Researcher: A loop phenylalanine stands out among the many polar residues at this site on an archaeal CoA-binding domain-containing protein. The binder is a nanobody, and both chains are numbered sequentially, without an antibody scheme.

Target: MPLTSDDDIRSLLDVETIAVVGCSTTPGKAAHEIPAYLQRQGYEIVPINPFAEEILGVRAYDSLADVDQAIDLVDVFRPSEEVPSIVDEVLARHEARGDVEALWLQLGITHEATARAEEAGIRVVQDKCLKVEHQRLRG

Starting design: QLQLVESGGGLVQAGGSLRLSCTASGSSSYMGWFRQGPGKEREFVAVIDTVDGDTYYVDSVKGRFTISRDNAKNTLYLQMNSLKSEDTAVYYCAAPAGRGIRSAIYWGKGTRVTVSS

Predicted complex (target, then binder):
């Protein structure tokens, strides 16, 4: 079951490295502004965008599989119907590298396919904004 | 099966403009244009993310070409301005079968653009 309690969500805010699937190059969009906020808060942001070389002053990667460093949390800005394939990528990465402890679907994004991630021991949050939760729970 | 039909190619003088169209039988997360010039491999030209509207271009066409989409007509456009002889190519409409460009790609048959000096 996706996590909803403040204690569970607070525990996920202690991660270091966040890979952002669907990270946008366009200032003003949520998929740009929220990762920018998290970067300013000290998180290591790893943008995933198959068409950009750099976002937020750091290298962007084509896919989760390509990321050279450990990933703690995967933050998703893609519509719900893409979630099954994103879960496939997360599970493949998790099995190959042993990383990715959490999967976070941003506001308005939900899908039953996240149950597969939970079965693998990955903690899931959905339909919540990471920036809003960070501001609310960490100030 | 996603079907893609291009139109709008033709002969144009250098410095001129053309607008290519591509009608799709369904939707995809991305839609884009590739081209194949004489004796060259097929190369990326432009793509639009159909969800968030972000656009991406190969450097050689930035500022001259504009990709756009009419969601109601499920039609992709490529407005080509300030055309150069090196833009001569067969232009292909393309869409991935799944998420991202690494999935299988559906291709149109292509439309020929010839830029004369």
């Amino acid at each position: 079951m996706p996590l909803t309690s403040d204690d569970d969500i607070r525990s996920l805010l202690d991660v270091e490295t966040i890979a952002v699937v669907g990270c946008s190059t366009t200032p003003g969009k949520a998929a740009h502004e929220i990762p920018a906020y998290l970067q300013r808060q000290g998180y290591e942001i790893v943008p995933i965008n198959p068409f950009a070389e750099e976002i937020l002053g750091v290298r962007a990667y084509d896919s989760l599989a390509d990321v050279d460093q450990a990933i703690d949390l995967v933050d998703v800005f893609r519509p719900s119907e893409e979630v099954p394939s994103i879960v496939d990528e997360v599970l493949a990465r998790h099995e190959a590298r042993g990383d990715v402890e959490a999967l976070w679907l941003q506001l308005g994004i939900t899908h039953e396919a996240t149950a597969r991630a939970e079965e693998a021991g990955i903690r899931v949050v959905q339909d919540k904004c990471l920036k809003v939760e960070h501001q609310r729970l960490r100030g | 099966q996603l079907q893609l039909v291009e139109s709008g190619g033709g002969l144009v003088q250098a410095g001129g403009s053309l607008r290519l169209s591509c009608t799709a039988s369904g939707s995809s997360s991305y839609m884009g244009w590739f081209r194949q010039g004489p004796g060259k491999e097929r190369e990326f030209v432009a793509v639009i993310d159909t969800v968030d509207g972000d656009t991406y271009y190969v450097d050689s066409v930035k500022g001259r070409f504009t990709i756009s989409r009419d969601n109601a007509k499920n039609t992709l456009y490529l407005q080509m301005n300030s055309l150069k002889s090196e833009d001569t190519a067969v232009y292909y409409c393309a869409a991935p079968a799944g998420r991202g460009i690494r999935s299988a790609i559906y291709w149109g048959k292509g439309t020929r653009v010839t830029v004369s000096s």

Modeller: Every structure here is predicted, and every verdict on binding is computed from those structures rather than measured. I mark target residues as such; all others are the binder's. At the start, Tyr30, Val47, Tyr56 and Ile101 gather around that phenylalanine, target Phe51.

Researcher: Asp52 has a backbone hydrogen bond to target Lys29 and a salt bridge to target Arg78. Arg99 lies near that same arginine, rests against target Glu82 and Ile86, and pairs with target Glu89. Is binding preserved with Asp52Asn and Arg99Gly?

Modeller: Preserved and improved, in the prediction, so both carry forward. Asn52 keeps the backbone bond, and Gly99 makes one to target Ser85. Tyr30 gains contact with target Arg78, and Arg102 a salt bridge to target Glu89. Relieving repulsion between the arginines may help, but neither substitution is tested alone.

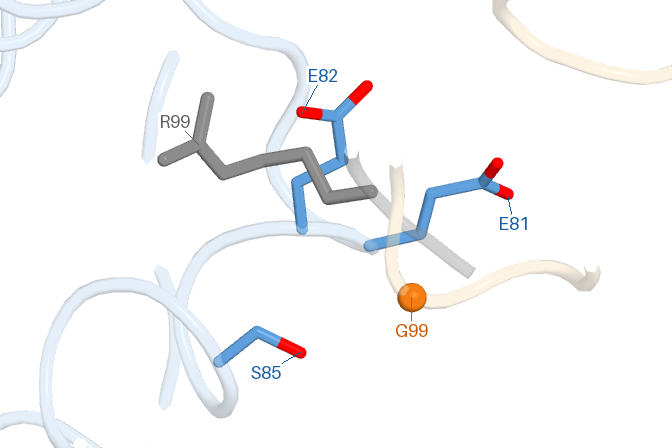
Arg99Gly near target Glu81, Glu82 and Ser85, with the old binder laid onto the new pose, the old side chain gray, the new residue orange and target residues blue. Each close-up shows one of several predicted models, with close polar atoms joined by dashes; some don't hold up in repeat predictions, and the text doesn't count them.

Researcher: Ser29 hydrogen-bonds to target Glu82, and Tyr30 lies against target Phe51 and Arg78. Would Ser29Leu with Tyr30Val bind better or worse than the best design so far?

Modeller: Far worse, by prediction, and both are dropped. No reliable binding pose emerges. Losing either the hydrogen bond or the broad aromatic surface could explain it.

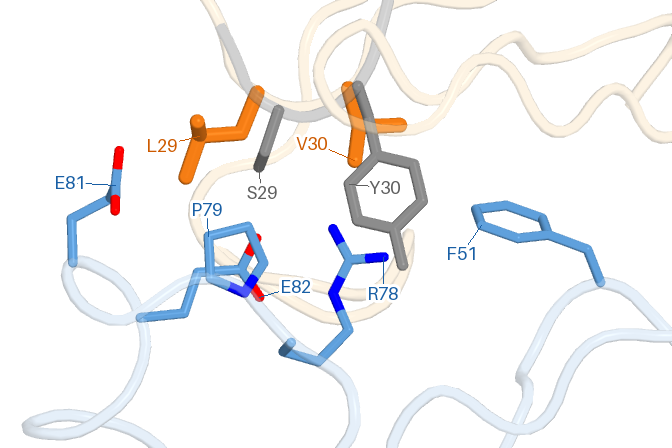
Ser29Leu and Tyr30Val with target Phe51, Arg78 and Glu82.

Researcher: Gly53 grazes target Lys29, while Asp54 forms a salt bridge with that lysine and hydrogen-bonds to target Ser24 and Thr26. Explain what Gly53Ala with Asp54Leu does to binding.

Modeller: It severely impairs predicted binding and is discarded. The binder cannot be placed with confidence. Leucine's side chain offers neither charge nor hydrogen bonds, a likely cost, though alanine might also strain the loop.

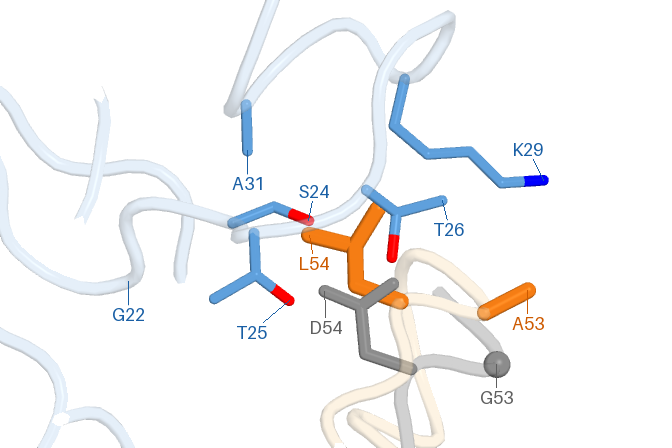
Gly53Ala and Asp54Leu beside target Ser24, Thr26 and Lys29.

Researcher: Val51 rests on target Pro79. Tell me whether Val51Phe affects binding.

Modeller: It seems to: predicted binding improves, and the substitution is kept. The binder's new Phe51 reaches both target Pro79 and Arg78. Its larger, flat ring probably covers more of this loop than valine can.

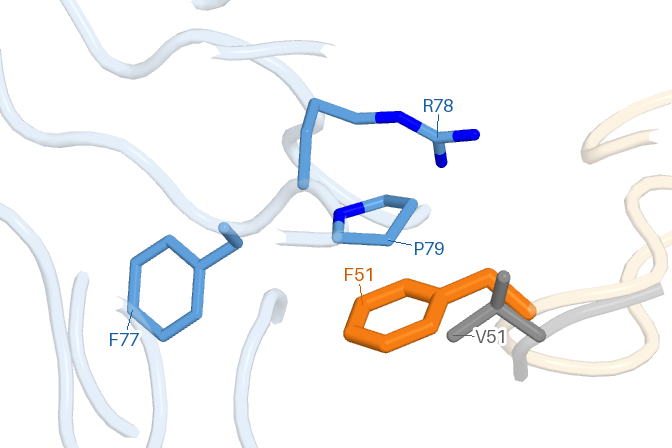
Val51Phe beside target Phe77, Arg78 and Pro79.

Researcher: Val47 and Tyr56 both contact target Phe51, and Tyr56 also hydrogen-bonds to target Asn49. Is binding preserved with Val47Pro and Tyr56Phe?

Modeller: No, it is predicted to fall sharply, with no dependable pose, so neither stays. Proline may disrupt the framework strand, and phenylalanine lacks tyrosine's hydrogen-bonding hydroxyl. This trial cannot separate those effects.

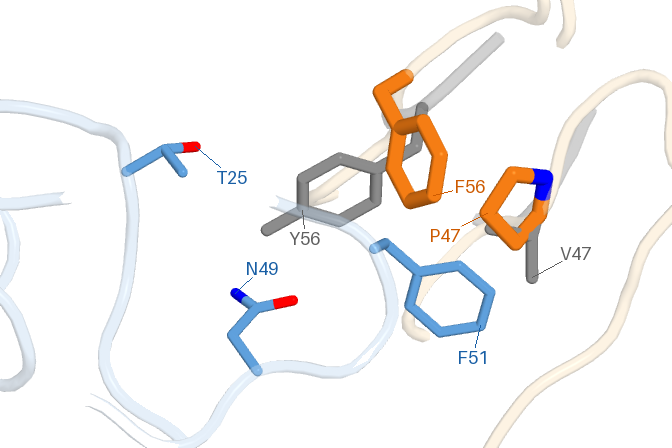
Val47Pro and Tyr56Phe, laid onto the earlier design's pose, near target Thr25, Asn49 and Phe51.

Researcher: Binder Phe51 covers target Arg78 and Pro79, and Asn52 has its backbone bond to target Lys29. Would reverting both, with Phe51Val and Asn52Asp, bind better or worse?

Modeller: Worse in the prediction, so Phe51 and Asn52 remain. Valine touches only target Pro79, while Asp52 keeps the backbone bond without recovering its original salt bridge. Losing the ring is the likely cause, given its benefit as a single substitution.

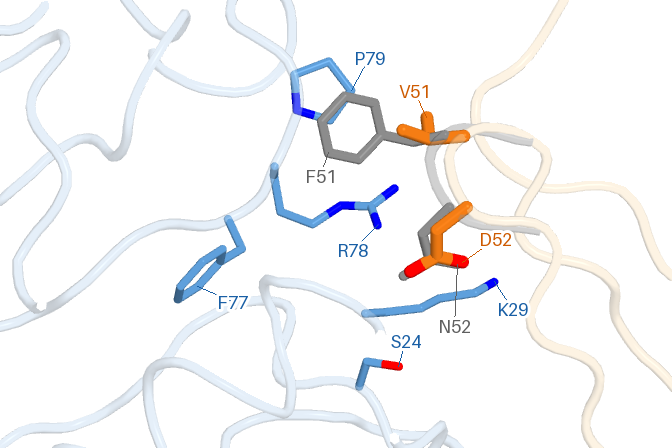
Phe51Val and Asn52Asp with target Lys29, Arg78 and Pro79.

Researcher: Neither Pro96 nor Ala97 touches the target consistently. Explain what Pro96Leu with Ala97Gly does.

Modeller: It enhances modelled binding, and both join the best design so far. Leu96 only brushes target Phe51, and Gly97 makes no lasting contact. Tyr30 trades target Arg78 for target Pro50, and Arg102 regains the salt bridge to target Asp66 that it has in the starting design. Gly99 loses its bond to target Ser85, and Ile101 its contact with target Pro50. The benefit may come from reshaping the binder's loop, since direct contacts explain little.

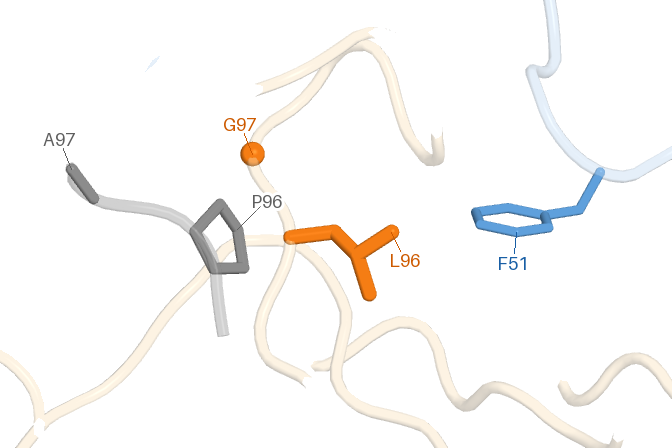
Pro96Leu and Ala97Gly with target Phe51.

Researcher: Gly99 now lightly touches target Pro50, and Ile101 sits against target Phe51. Tell me whether Gly99Ser with Ile101Asp affects binding.

Modeller: It seems to: computed binding weakens, and the pair is set aside. Ser99 skims target Val21, Ile48 and Glu89, Asp101 just reaches target Ser85, and Arg102 loses its bridge to target Asp66. Aspartate is plausibly a poor replacement for a hydrophobic partner of target Phe51, though serine may contribute.

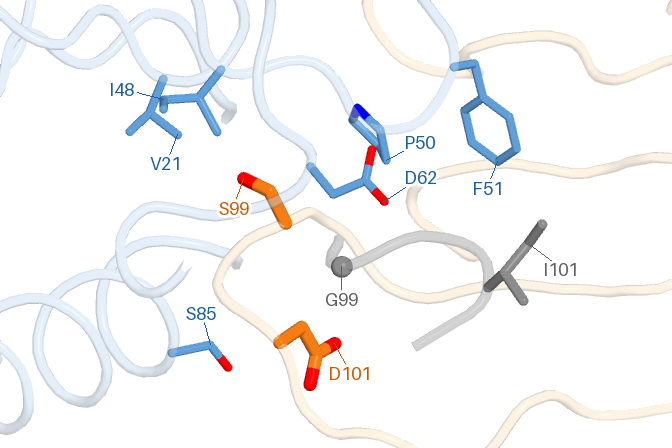
Gly99Ser and Ile101Asp among target Val21, Ile48, Pro50, Phe51 and Ser85.

Researcher: Tyr30 contacts target Pro50 and Phe51, while Tyr56 meets that phenylalanine and bonds to target Asn49. Is binding preserved with Tyr30Ile and Tyr56Ser?

Modeller: No, the predicted loss is large, and both tyrosines stay. The variant has no well-defined placement. Removing both rings probably strips away much of the enclosure around target Phe51.

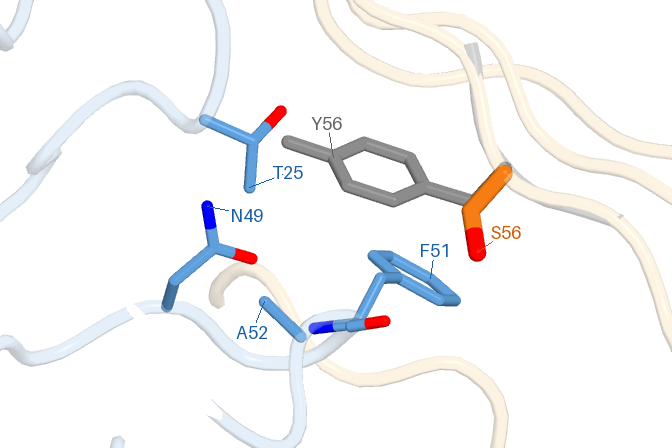
Tyr56Ser, laid onto the earlier design's pose, near target Asn49, Phe51 and Ala52.

Researcher: Ser29 bonds to target Glu82, and binder Phe51 lies over target Arg78 and Pro79. Would Ser29Arg with Phe51Trp bind better or worse?

Modeller: Much worse is the prediction, and neither is adopted. The pose is too uncertain to assign contacts. Both residues grow, so crowding is possible, even though arginine could in principle pair with the target's glutamate.

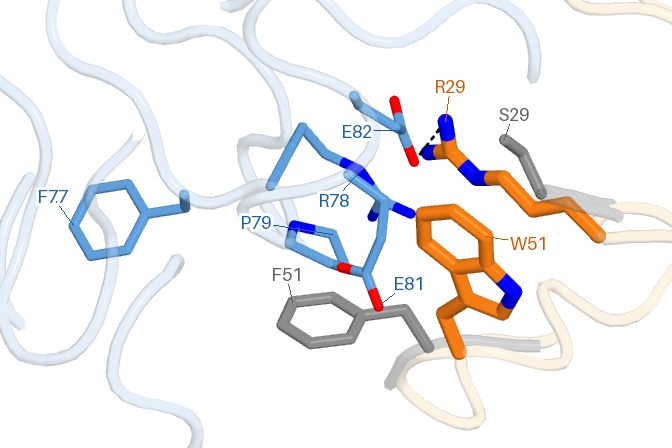
Ser29Arg and Phe51Trp with target Arg78, Pro79 and Glu82.

Researcher: With binder Phe51 still on target Arg78 and Pro79, Gly100 grazes target Pro50 and Phe51. Explain what Phe51Trp with Gly100Tyr does.

Modeller: It impairs predicted binding and is not kept. Trp51 contacts target Phe77, Arg78 and Pro79, Tyr100 lies against target Val21 and Ile48, and Leu96 settles onto target Phe51. However, Arg102 loses its bridge to target Asp66, which may signal a loop shift that outweighs the added packing. Tryptophan allows a pose here, hinting that Ser29Arg contributes to the previous result.

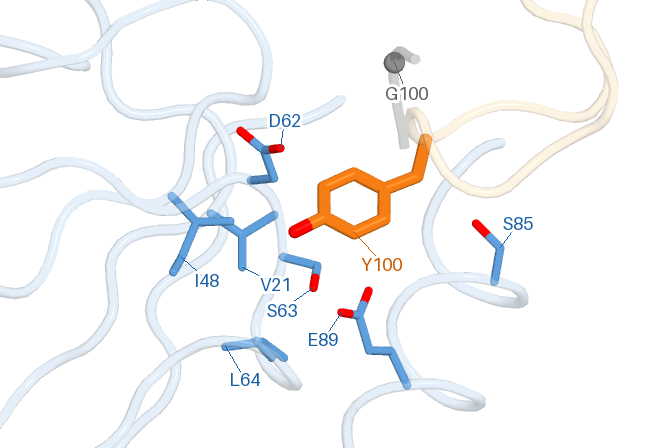
Gly100Tyr, with the old binder laid onto the new pose, near target Val21, Ile48 and Glu89.

Researcher: Asp49 forms a salt bridge with target Arg78. Tell me whether Asp49Gly affects binding.

Modeller: It seems to: modelled binding weakens greatly, so Asp49 stays. This substitution alone leaves no convincing pose. The charge pair is probably an anchor, although glycine could also loosen the local backbone.

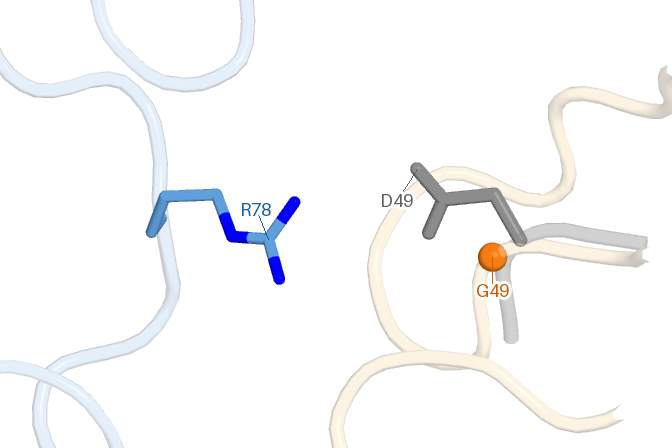
Asp49Gly beside target Arg78.

Researcher: Tyr56 engages target Asn49 and Phe51, while Arg102 hydrogen-bonds to target Ser63 and pairs with target Asp66. Is binding preserved with Tyr56Asp and Arg102Gly?

Modeller: No, it is expected to drop steeply, and both are rejected. No trustworthy complex emerges. Aromatic packing and a charge pair are removed together, and either loss could matter.

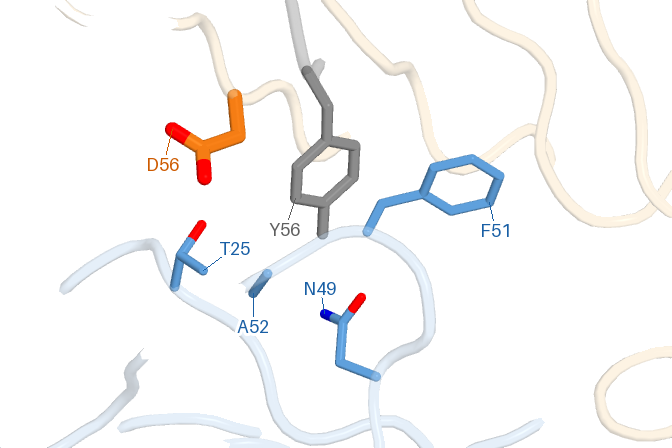
Tyr56Asp near target Thr25, Asn49, Phe51 and Ala52.

Researcher: Asp54 holds target Ser24, Thr26 and Lys29, and Gly100 brushes target Pro50 and Phe51. Would Asp54Leu with Gly100Ile bind better or worse?

Modeller: Far worse than the best design so far, as computed, so neither carries forward. Leu54 scarcely reaches target Ser24 and Thr26. Ile100 meets target Ile86 and Glu89, and Ile101 gains target Pro50 as Tyr30 loses it. The links from Asn52 to target Lys29 and from Arg102 to target Asp66 disappear. New hydrophobic contact apparently cannot replace the polar network.

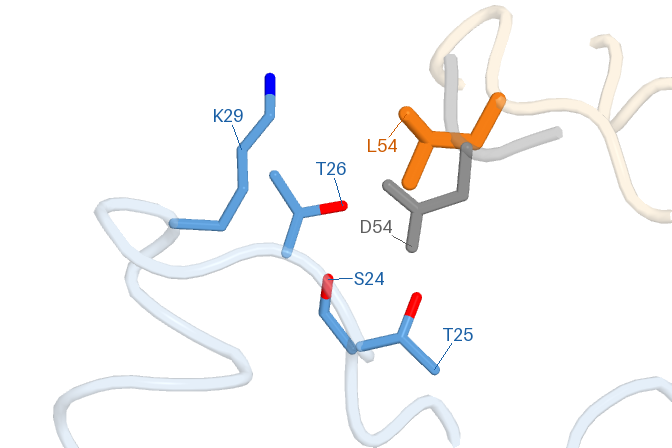
Asp54Leu beside target Ser24, Thr25, Thr26 and Lys29.

Researcher: Binder Phe51 rests on target Arg78 and Pro79, and Asp54 bonds to target Ser24, Thr26 and Lys29. Explain what Phe51Met with Asp54Tyr does.

Modeller: It greatly impairs predicted binding and is discarded. The binder's placement is unresolved. Every variant lacking Asp54 fares far worse, suggesting its compact carboxylate matters, but each carries another substitution, here the loss of a useful ring.

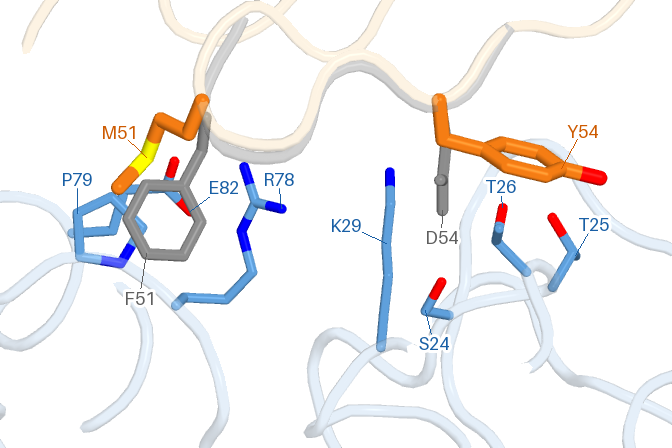
Phe51Met and Asp54Tyr, laid onto the earlier design's pose, near target Ser24, Thr26, Lys29, Arg78 and Pro79.

Researcher: Which design is best overall?

Modeller: The one carrying Val51Phe, Asp52Asn, Pro96Leu, Ala97Gly and Arg99Gly. It is predicted to bind far better than the start, with a confidently modelled interface.

Final design: QLQLVESGGGLVQAGGSLRLSCTASGSSSYMGWFRQGPGKEREFVAVIDTFNGDTYYVDSVKGRFTISRDNAKNTLYLQMNSLKSEDTAVYYCAALGGGGIRSAIYWGKGTRVTVSS

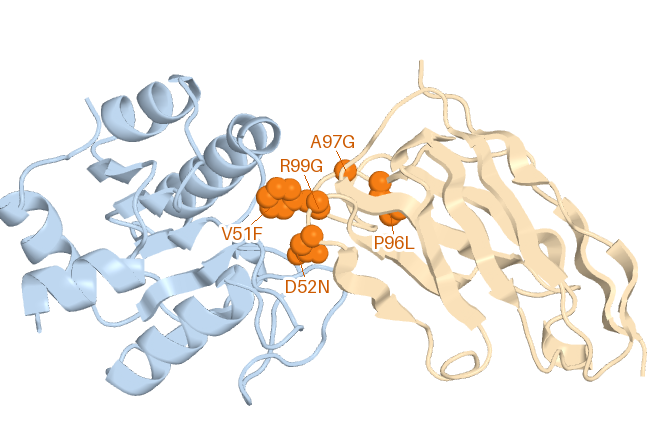
The whole final complex, with the target pale blue, the binder pale orange and side chains that differ from the start as orange spheres.

Researcher: What does this target want from a binder?

Modeller: The predictions favor aromatic and aliphatic side chains around target Phe51, supplied by Tyr30, Phe44, Val47, Tyr56 and Ile101, and a phenylalanine at binder position 51 over target Arg78 and Pro79.

They also favor matched polar partners: Asp49 for target Arg78, Asp54 for target Ser24, Thr26 and Lys29, and Arg102 for target Ser63 and Asp66. Ser29 adds a hydrogen bond to target Glu82, Tyr56 one to target Asn49, and Asn52 a backbone bond to target Lys29. Leu96, Gly97 and Gly99 may help through loop shape.

The evidence is cleanest for binder Asp49 and Phe51, since the other tested positions change only in pairs. On these predictions, avoid removing the acidic anchors, shrinking or charging the residues around target Phe51, or adding bulk at binder positions 29 and 100 at the expense of existing polar contacts.